Designing a minibinder for a DUF86 domain protein

The target is a DUF86 domain-containing protein from Actinomycetaceae.

Target sequence: MAPPTDPRIVAEALNELADTVAYIVSHGRDTFLARSAESELLYLASCQVVIRLHAMIEDLPKELTISWSDLPLGQVRGMRNRLAHGYLDIDEQMLWKTLANDTLPLITAILARIEE

Starting binder: DDDESDEERRRRAIDALNRLKGLTRDASIAETVSPVAPVFDALGLSGDDDDDEEARALRREIRREVIQGLLGDQDALEDFLDGLIEYYENQ

Here is the predicted structure of the unmutated complex.
């Protein structure tokens, strides 16, 4: 069984991910939902945020994350699993809402847990 | 001179598509998005016309294939991109 990743390394990646989330959200809802080339690039970046956030959570030691039942980790896994099915899109309004409202608080909460 | 020749546009598109073929699941978001924007531009997909359903569909198809590559299906992404490259090499 492979050892889990050092939580400090995951925390570094999470801080970079938070910057990306802030950048995406800074474009605003209307730009994100505009059905333009720019909105498609923002959608792609947002999907990658979900994929990477899921991976970062899975890289943490299980003994650390098993007590995090109050965090919406299942929602992250569910969204990542939807992307993995390839032929299904996440609804653009739901993805925007997740990034704009839920993702930075989740990253912040995870970072606080890693820092103890 | 702001005009880009057809050959320069084709070369830029092929270059951007080849950079996407190098994409790994560990790529940063910038490393993923940076070559997609030039592909959109070179393929004439950069417009904001809501009614251009063909452009929107192709943008979505490119995005879906890139996502599959990020999730580990590198062969599917590579096959899709090879098809686009071949198309542009033969124009």
């Amino acid at each position: 069984m492979a050892p889990p990743t050092d939580p400090r390394i995951v925390a570094e990646a999470l801080n970079e991910l938070a910057d990306t989330v802030a950048y995406i959200v800074s474009h605003g809802r209307d730009t994100f939902l505009a059905r333009s080339a720019e909105s498609e690039l923002l959608y792609l970046a947002s999907c990658q945020v979900v994929i990477r956030l899921h991976a970062m959570i899975e890289d943490l030691p299980k003994e650390l994350t098993i007590s995090w039942s109050d965090l919406p980790l299942g929602q992250v896994r569910g969204m990542r699993n939807r992307l993995a099915h390839g032929y299904l899109d996440i609804d653009e309004q739901m993805l925007w809402k997740t990034l704009a409202n839920d993702t930075l608080p989740l990253i912040t909460a995870i970072l606080a847990r890693i820092e103890e | 001179d702001d005009d880009e020749s057809d050959e320069e546009r084709r070369r830029r598109a092929i270059d951007a598509l080849n950079r996407l073929k190098g994409l790994t699941r560990d790529a940063s978001i910038a490393e993923t998005v940076s070559p997609v924007a030039p592909v959109f531009d070179a393929l004439g997909l950069s417009g904001d016309d809501d009614d251009d359903e063909e452009a929107r569909a192709l943008r979505r198809e490119i995005r879906r294939e890139v996502i599959q590559g990020l999730l580990g299906d590198q062969d599917a992404l590579e096959d899709f991109l090879d098809g686009l490259i071949e198309y542009y090499e033969n124009q």

Nothing here is measured in the laboratory: the structures and all effects on binding are a model's predictions.

We begin with I67→V in the binder's third helix, which is predicted to improve binding. Isoleucine rests against target L44, C47 and L83, while valine, one carbon smaller, keeps only C47. Elsewhere, binder E53 gains a salt bridge to target R35, and binder R60 settles against target E40. Perhaps the smaller side chain lets the helix seat more comfortably. This candidate becomes the reference, the design we build on and compare against.

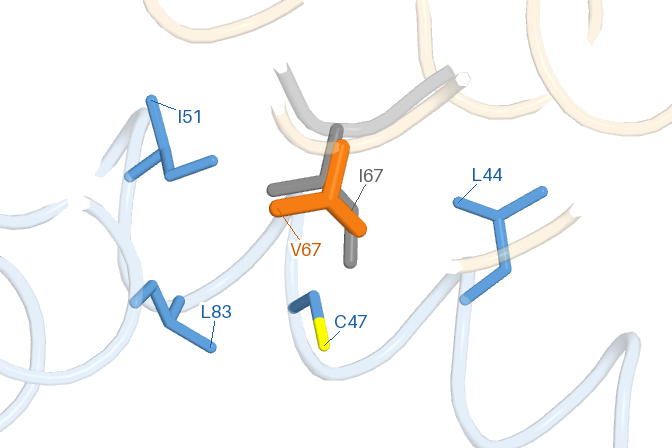
I67→V near target L44, C47, I51 and L83, with the old side chain gray, the new one orange and target residues blue. Here and below, any dashes link polar atoms that lie close in one sampled model; a bond that most other predictions lack is treated as absent in the text.

With R11→E in the first helix, predicted affinity is essentially unchanged. Neither side chain makes steady contact with the target, which probably explains why reversing the charge matters so little. We keep R11.

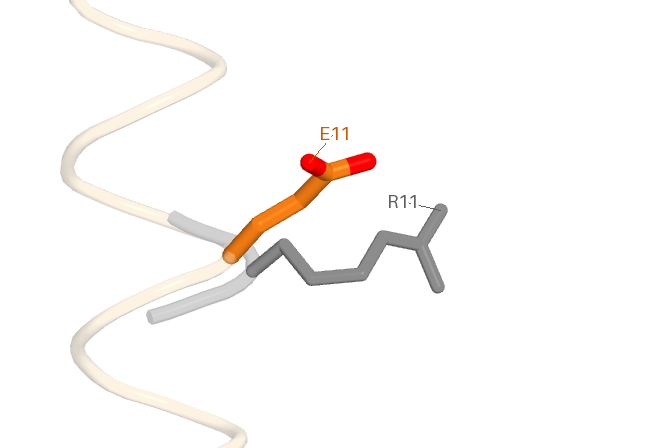
R11→E, with no target residue close enough to draw.

Now take P35→A, L70→Q and L71→F together: predicted affinity rises. Binder position 35, in the second helix, makes no steady contact either way. In the third helix, Q70 lies against target Q48 and I51, as leucine did, and F71 keeps its predecessor's partners, target I51, R80, L83 and A84. An aromatic ring may fill that largely hydrophobic patch more fully, but we cannot credit any single replacement. Binder A37 also gains contact with target L41, while binder A27 and T32 lose their hydrogen bonds to target Q48. All three replacements enter the reference.

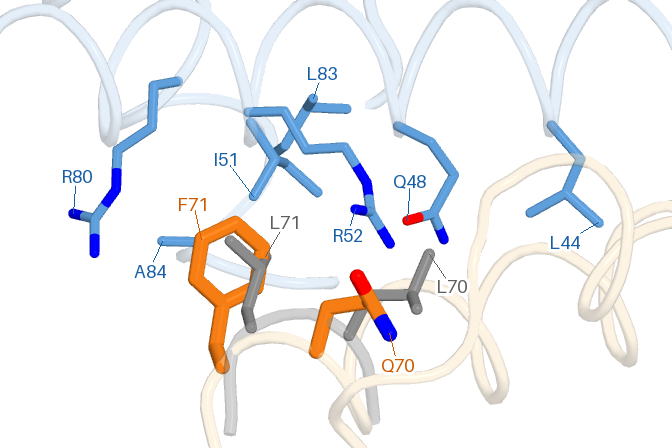
L70→Q and L71→F beside target Q48, I51, R80, L83 and A84.

The candidate with V33→T, E53→F and R56→D is predicted to bind worse. Binder V33 sits against target L41, which the more polar threonine only grazes. F53 gives up the salt bridge to target R35. D56 makes its own bridge to R35, but loses arginine's bridge to target E92 and brings negative charge near target E40. Any of these could contribute, and the reference stands.

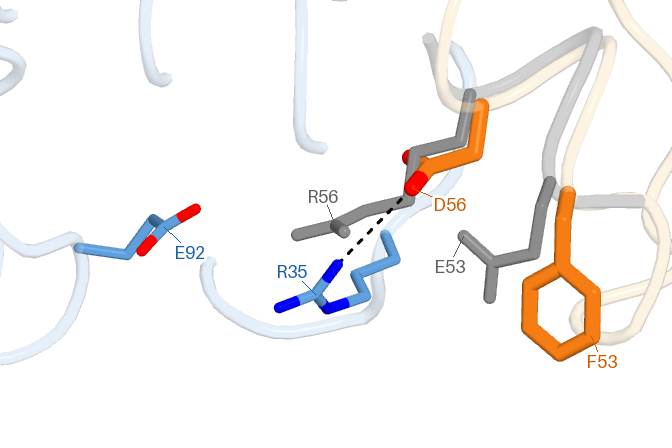
R56→D and E53→F with target R35 and E92.

R60→Y, in the third helix, is predicted to impair binding severely. The arginine lies against target E40 and forms salt bridges with target D89 and E92. Neutral tyrosine cannot pair with these acids and merely brushes E40 and E92. The bridges from binder E53 and R56 disappear too, suggesting that R60 supports a wider network of charges. We keep it.

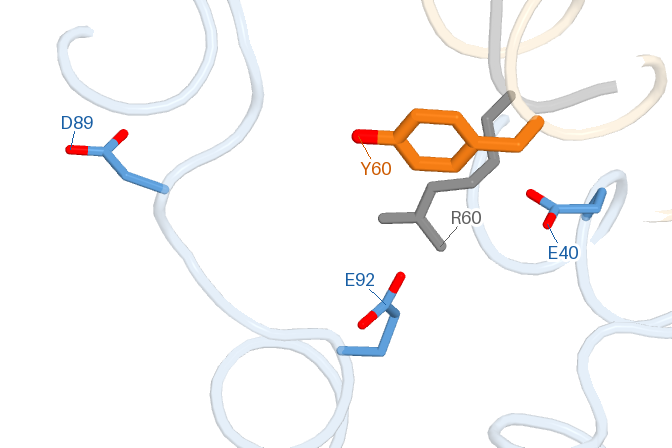
R60→Y with target E40, D89 and E92.

Next door, R59→K lowers predicted affinity. Binder R59 hydrogen-bonds to the backbone of target R35 and runs along target S36, A37 and E40. Lysine retains only A37. Since the charge is preserved, arginine's reach and its broad hydrogen-bonding tip probably matter here. R59 stays.

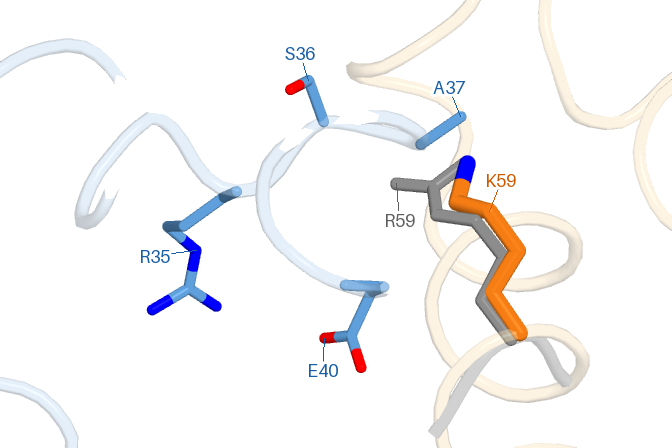
R59→K beside target R35, S36, A37 and E40.

With R64→N, a little farther along the helix, predicted affinity decreases. The arginine forms a salt bridge with target D89, whereas short, neutral asparagine finds no steady partner. Losing that charge pair is the likely cost, and we keep R64.

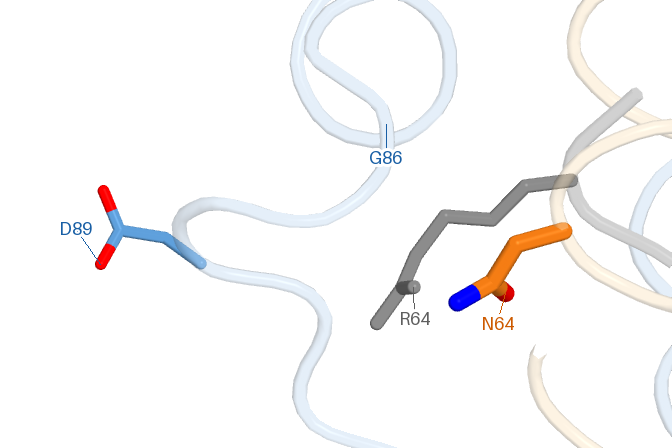
R64→N near target G86 and D89.

Combine T32→D, R59→Y and F71→Y, and predicted affinity falls steeply. The model cannot place this binder reliably, so we can only reason from the old contacts. Aspartate adds charge where binder T32 skims target L44 and Q48. One tyrosine removes R59 from the loop around target R35, and the other adds a hydroxyl where F71 meets target I51 and L83. We cannot separate these effects, and we take none of the replacements forward.

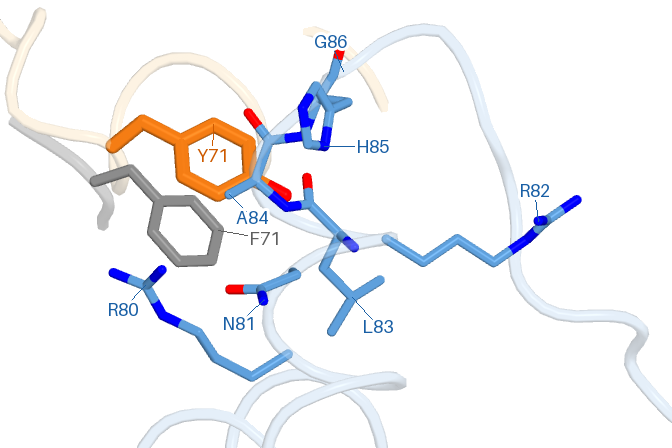
F71→Y, laid onto the reference pose, beside target R80, L83 and A84.

F40→I, E53→M and Q68→N together are predicted to bind much worse. In the second helix, the F40 ring covers target A37, E40 and L41, while isoleucine reaches only L41. Methionine cannot form the bridge to target R35. Binder Q68 hydrogen-bonds to the backbone of target L83 and rests on target G86, both of which the shorter asparagine scarcely reaches. The losses may add up, and the reference is unchanged.

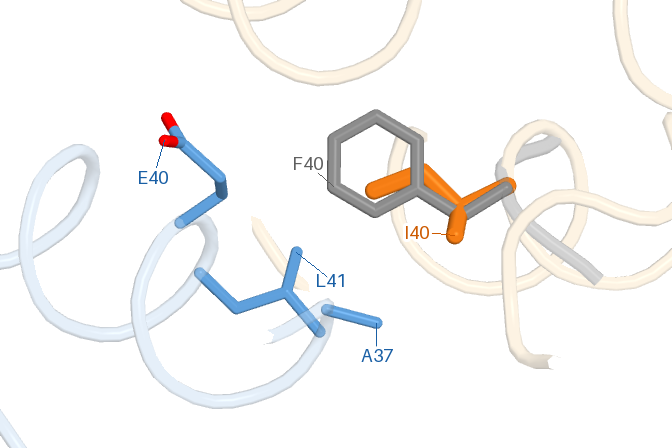
F40→I with target A37, E40 and L41.

For L45→V, R64→N and Q68→I, predicted affinity falls. Binder position 45, in a loop, only grazes target A37 with either side chain. N64 again lacks the bridge to target D89, and I68, with no polar tip, loses its hold on target L83 and G86. Because R64→N is unfavorable alone, we learn little about the other two replacements. We set this candidate aside.

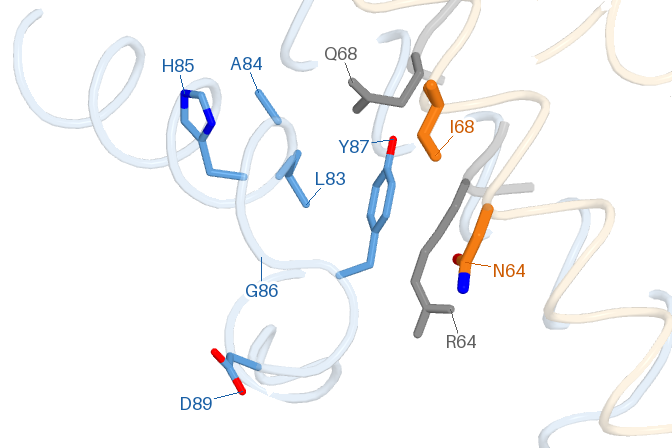
Q68→I and R64→N near target L83, G86 and D89.

The combination R60→K, R64→Q and Q68→D sharply decreases predicted affinity. K60 is still positive, yet it lies against target L88 instead of bridging to target D89 and E92. Neither Q64 nor D68 finds a steady partner. Losing both arginines' bridges to D89 is a plausible cause, though position 68 may share the blame. We stay with the reference.

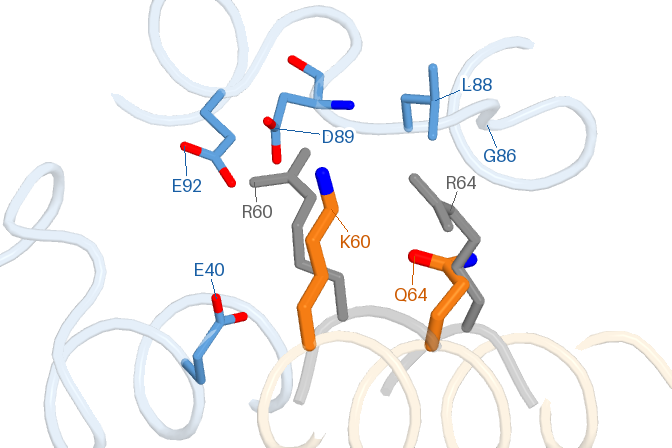
R60→K and R64→Q with target E40, L88, D89 and E92.

R59→P, R60→W and R63→D are predicted to impair binding greatly. No dependable bound arrangement emerges, so the explanation is an inference. All three arginines contact target E40, and R60 and R63 also pair with target D89. Removing them strips positive charge from a helix facing acids, aspartate invites repulsion, and proline may distort the helix itself. The arginines stay.

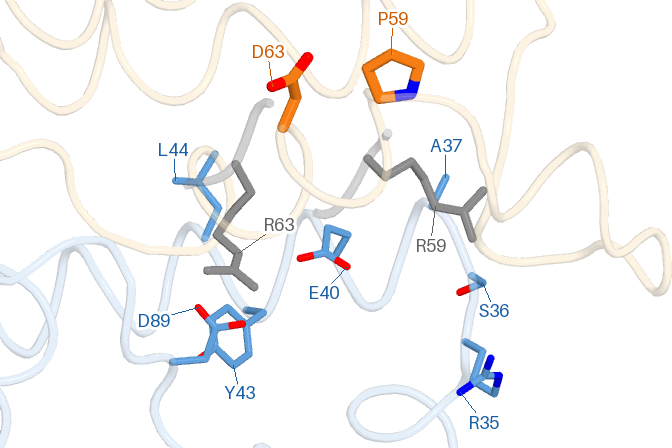
R63→D and R59→P, laid onto the reference pose, near target R35, E40, Y43 and D89.

The candidate carrying R59→A is predicted to bind worse. Alanine loses the hydrogen bond to the backbone of target R35 and hardly reaches target E40. The bridges from binder E53 and R56 also go. Together with the lysine result, this suggests that the site prefers arginine's full length and shape, so we retain it.

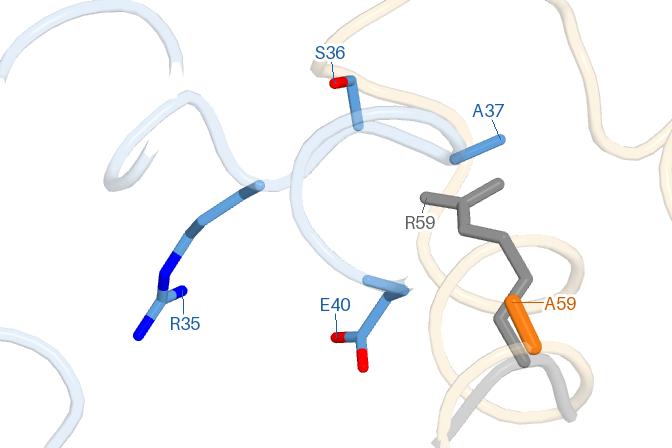
R59→A beside target R35, S36, A37 and E40.

R63→S leaves predicted affinity about level. The arginine lies across target E40, Y43 and L44 and bridges to target E40 and D89. Serine keeps only E40, now through a hydrogen bond. Meanwhile, binder R60 gains a bridge to E40 and contact with Y43, which may compensate. A residue can look busy and still be replaceable. With no clear gain, the reference keeps R63.

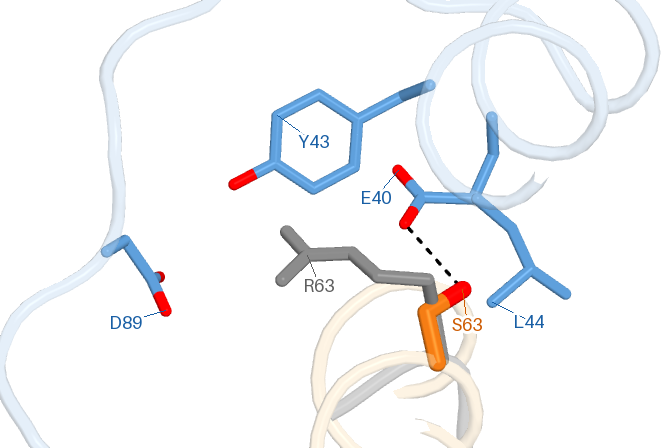
R63→S with target E40, Y43, L44 and D89.

With I29→K in the second helix, predicted affinity decreases sharply. Isoleucine nestles among target T20, A45, Q48, V49 and R52. Lysine makes no steady contact, the binder shifts on the target, and binder A27 loses its backbone hydrogen bond to R52. A positive charge probably fits poorly in a largely nonpolar site bordered by arginine. We keep I29.

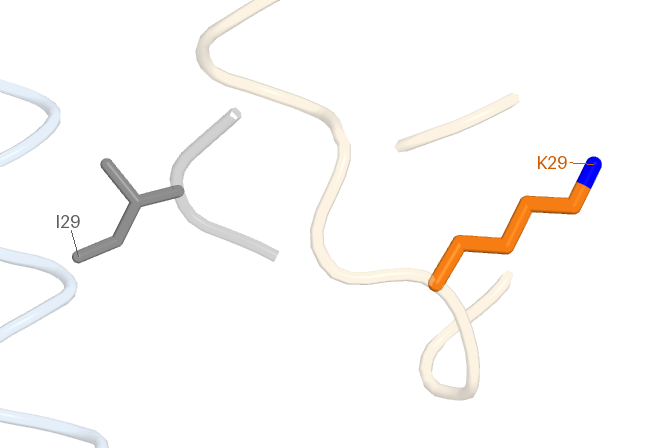
I29→K, with the old binder laid onto the new pose and no target residue close enough to draw.

R56→K, in the third helix, is predicted to impair binding. Both side chains lie against target R35 despite sharing its charge, but only arginine bridges to target E92. Lysine thus seems to keep the repulsion without the compensating attraction. R56 stays.

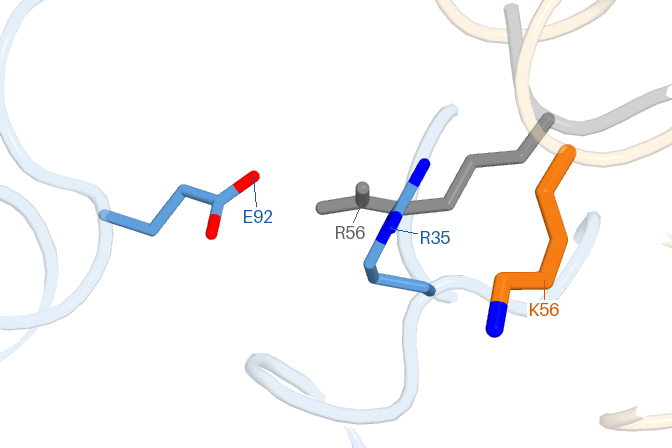
R56→K with target R35 and E92.

For A27→L, L45→I and R63→H, predicted affinity falls a long way. The two loop replacements change little locally: L27 keeps the backbone hydrogen bond to target R52, and I45 still only brushes target A37. H63 hydrogen-bonds to target E40 and still touches target Y43 and L44, but forms no salt bridges. Binder R60 and R64 also lose their bridges to target D89. That wider loss may matter, since serine at 63 is tolerated, but we cannot trace it to one replacement. The reference stands.

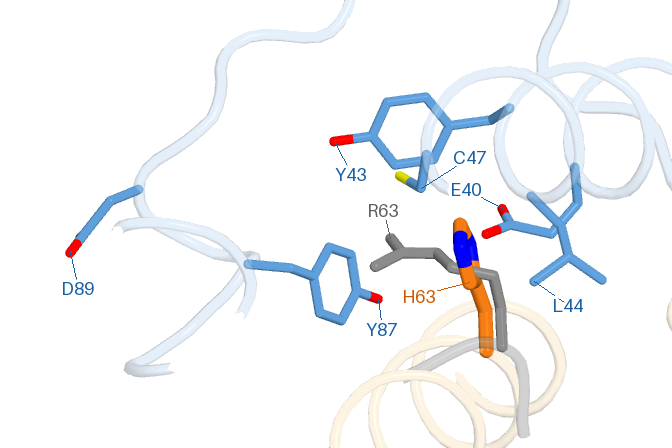
R63→H beside target E40, Y43, L44 and D89.

The best design overall therefore carries P35→A, I67→V, L70→Q and L71→F. It is predicted to bind far better than the starting binder, and its interface is modelled with confidence.

Final binder: DDDESDEERRRRAIDALNRLKGLTRDASIAETVSAVAPVFDALGLSGDDDDDEEARALRREIRREVVQGQFGDQDALEDFLDGLIEYYENQ

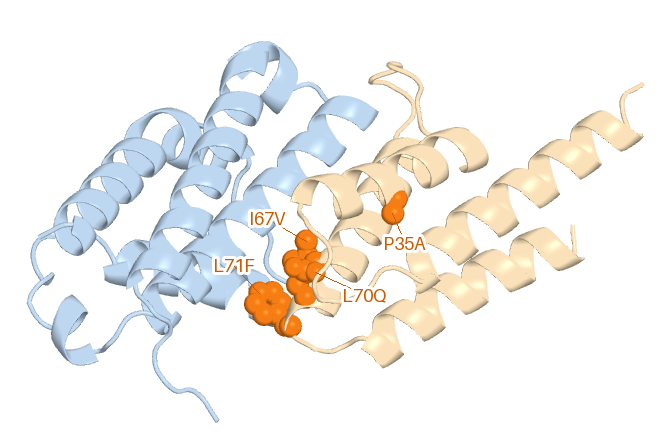
The final complex, with the target pale blue, the binder pale orange and side chains that differ from the start as orange spheres.

So what does this target want? The predictions favor hydrophobic contact along the target helix running from A37 to R52. Binder I29 appears to be an anchor near target A45 and V49, and the smaller valine is preferred to isoleucine at binder position 67, against target C47. Binder V33 and F40 cover target L41, F71 sits by target I51 and L83, and Q68 reaches the L83 backbone, though these four are tested only in combinations.

The predictions also favor arginines on the binder's third helix: R56, R60 and R64 for target E92 and D89, and R59 for the backbone of target R35. Position 63 is more forgiving and accepts serine. They argue against putting lysine at 29, removing the positive charge at 60 or 64, and assuming that lysine can stand in for arginine at 56 or 59.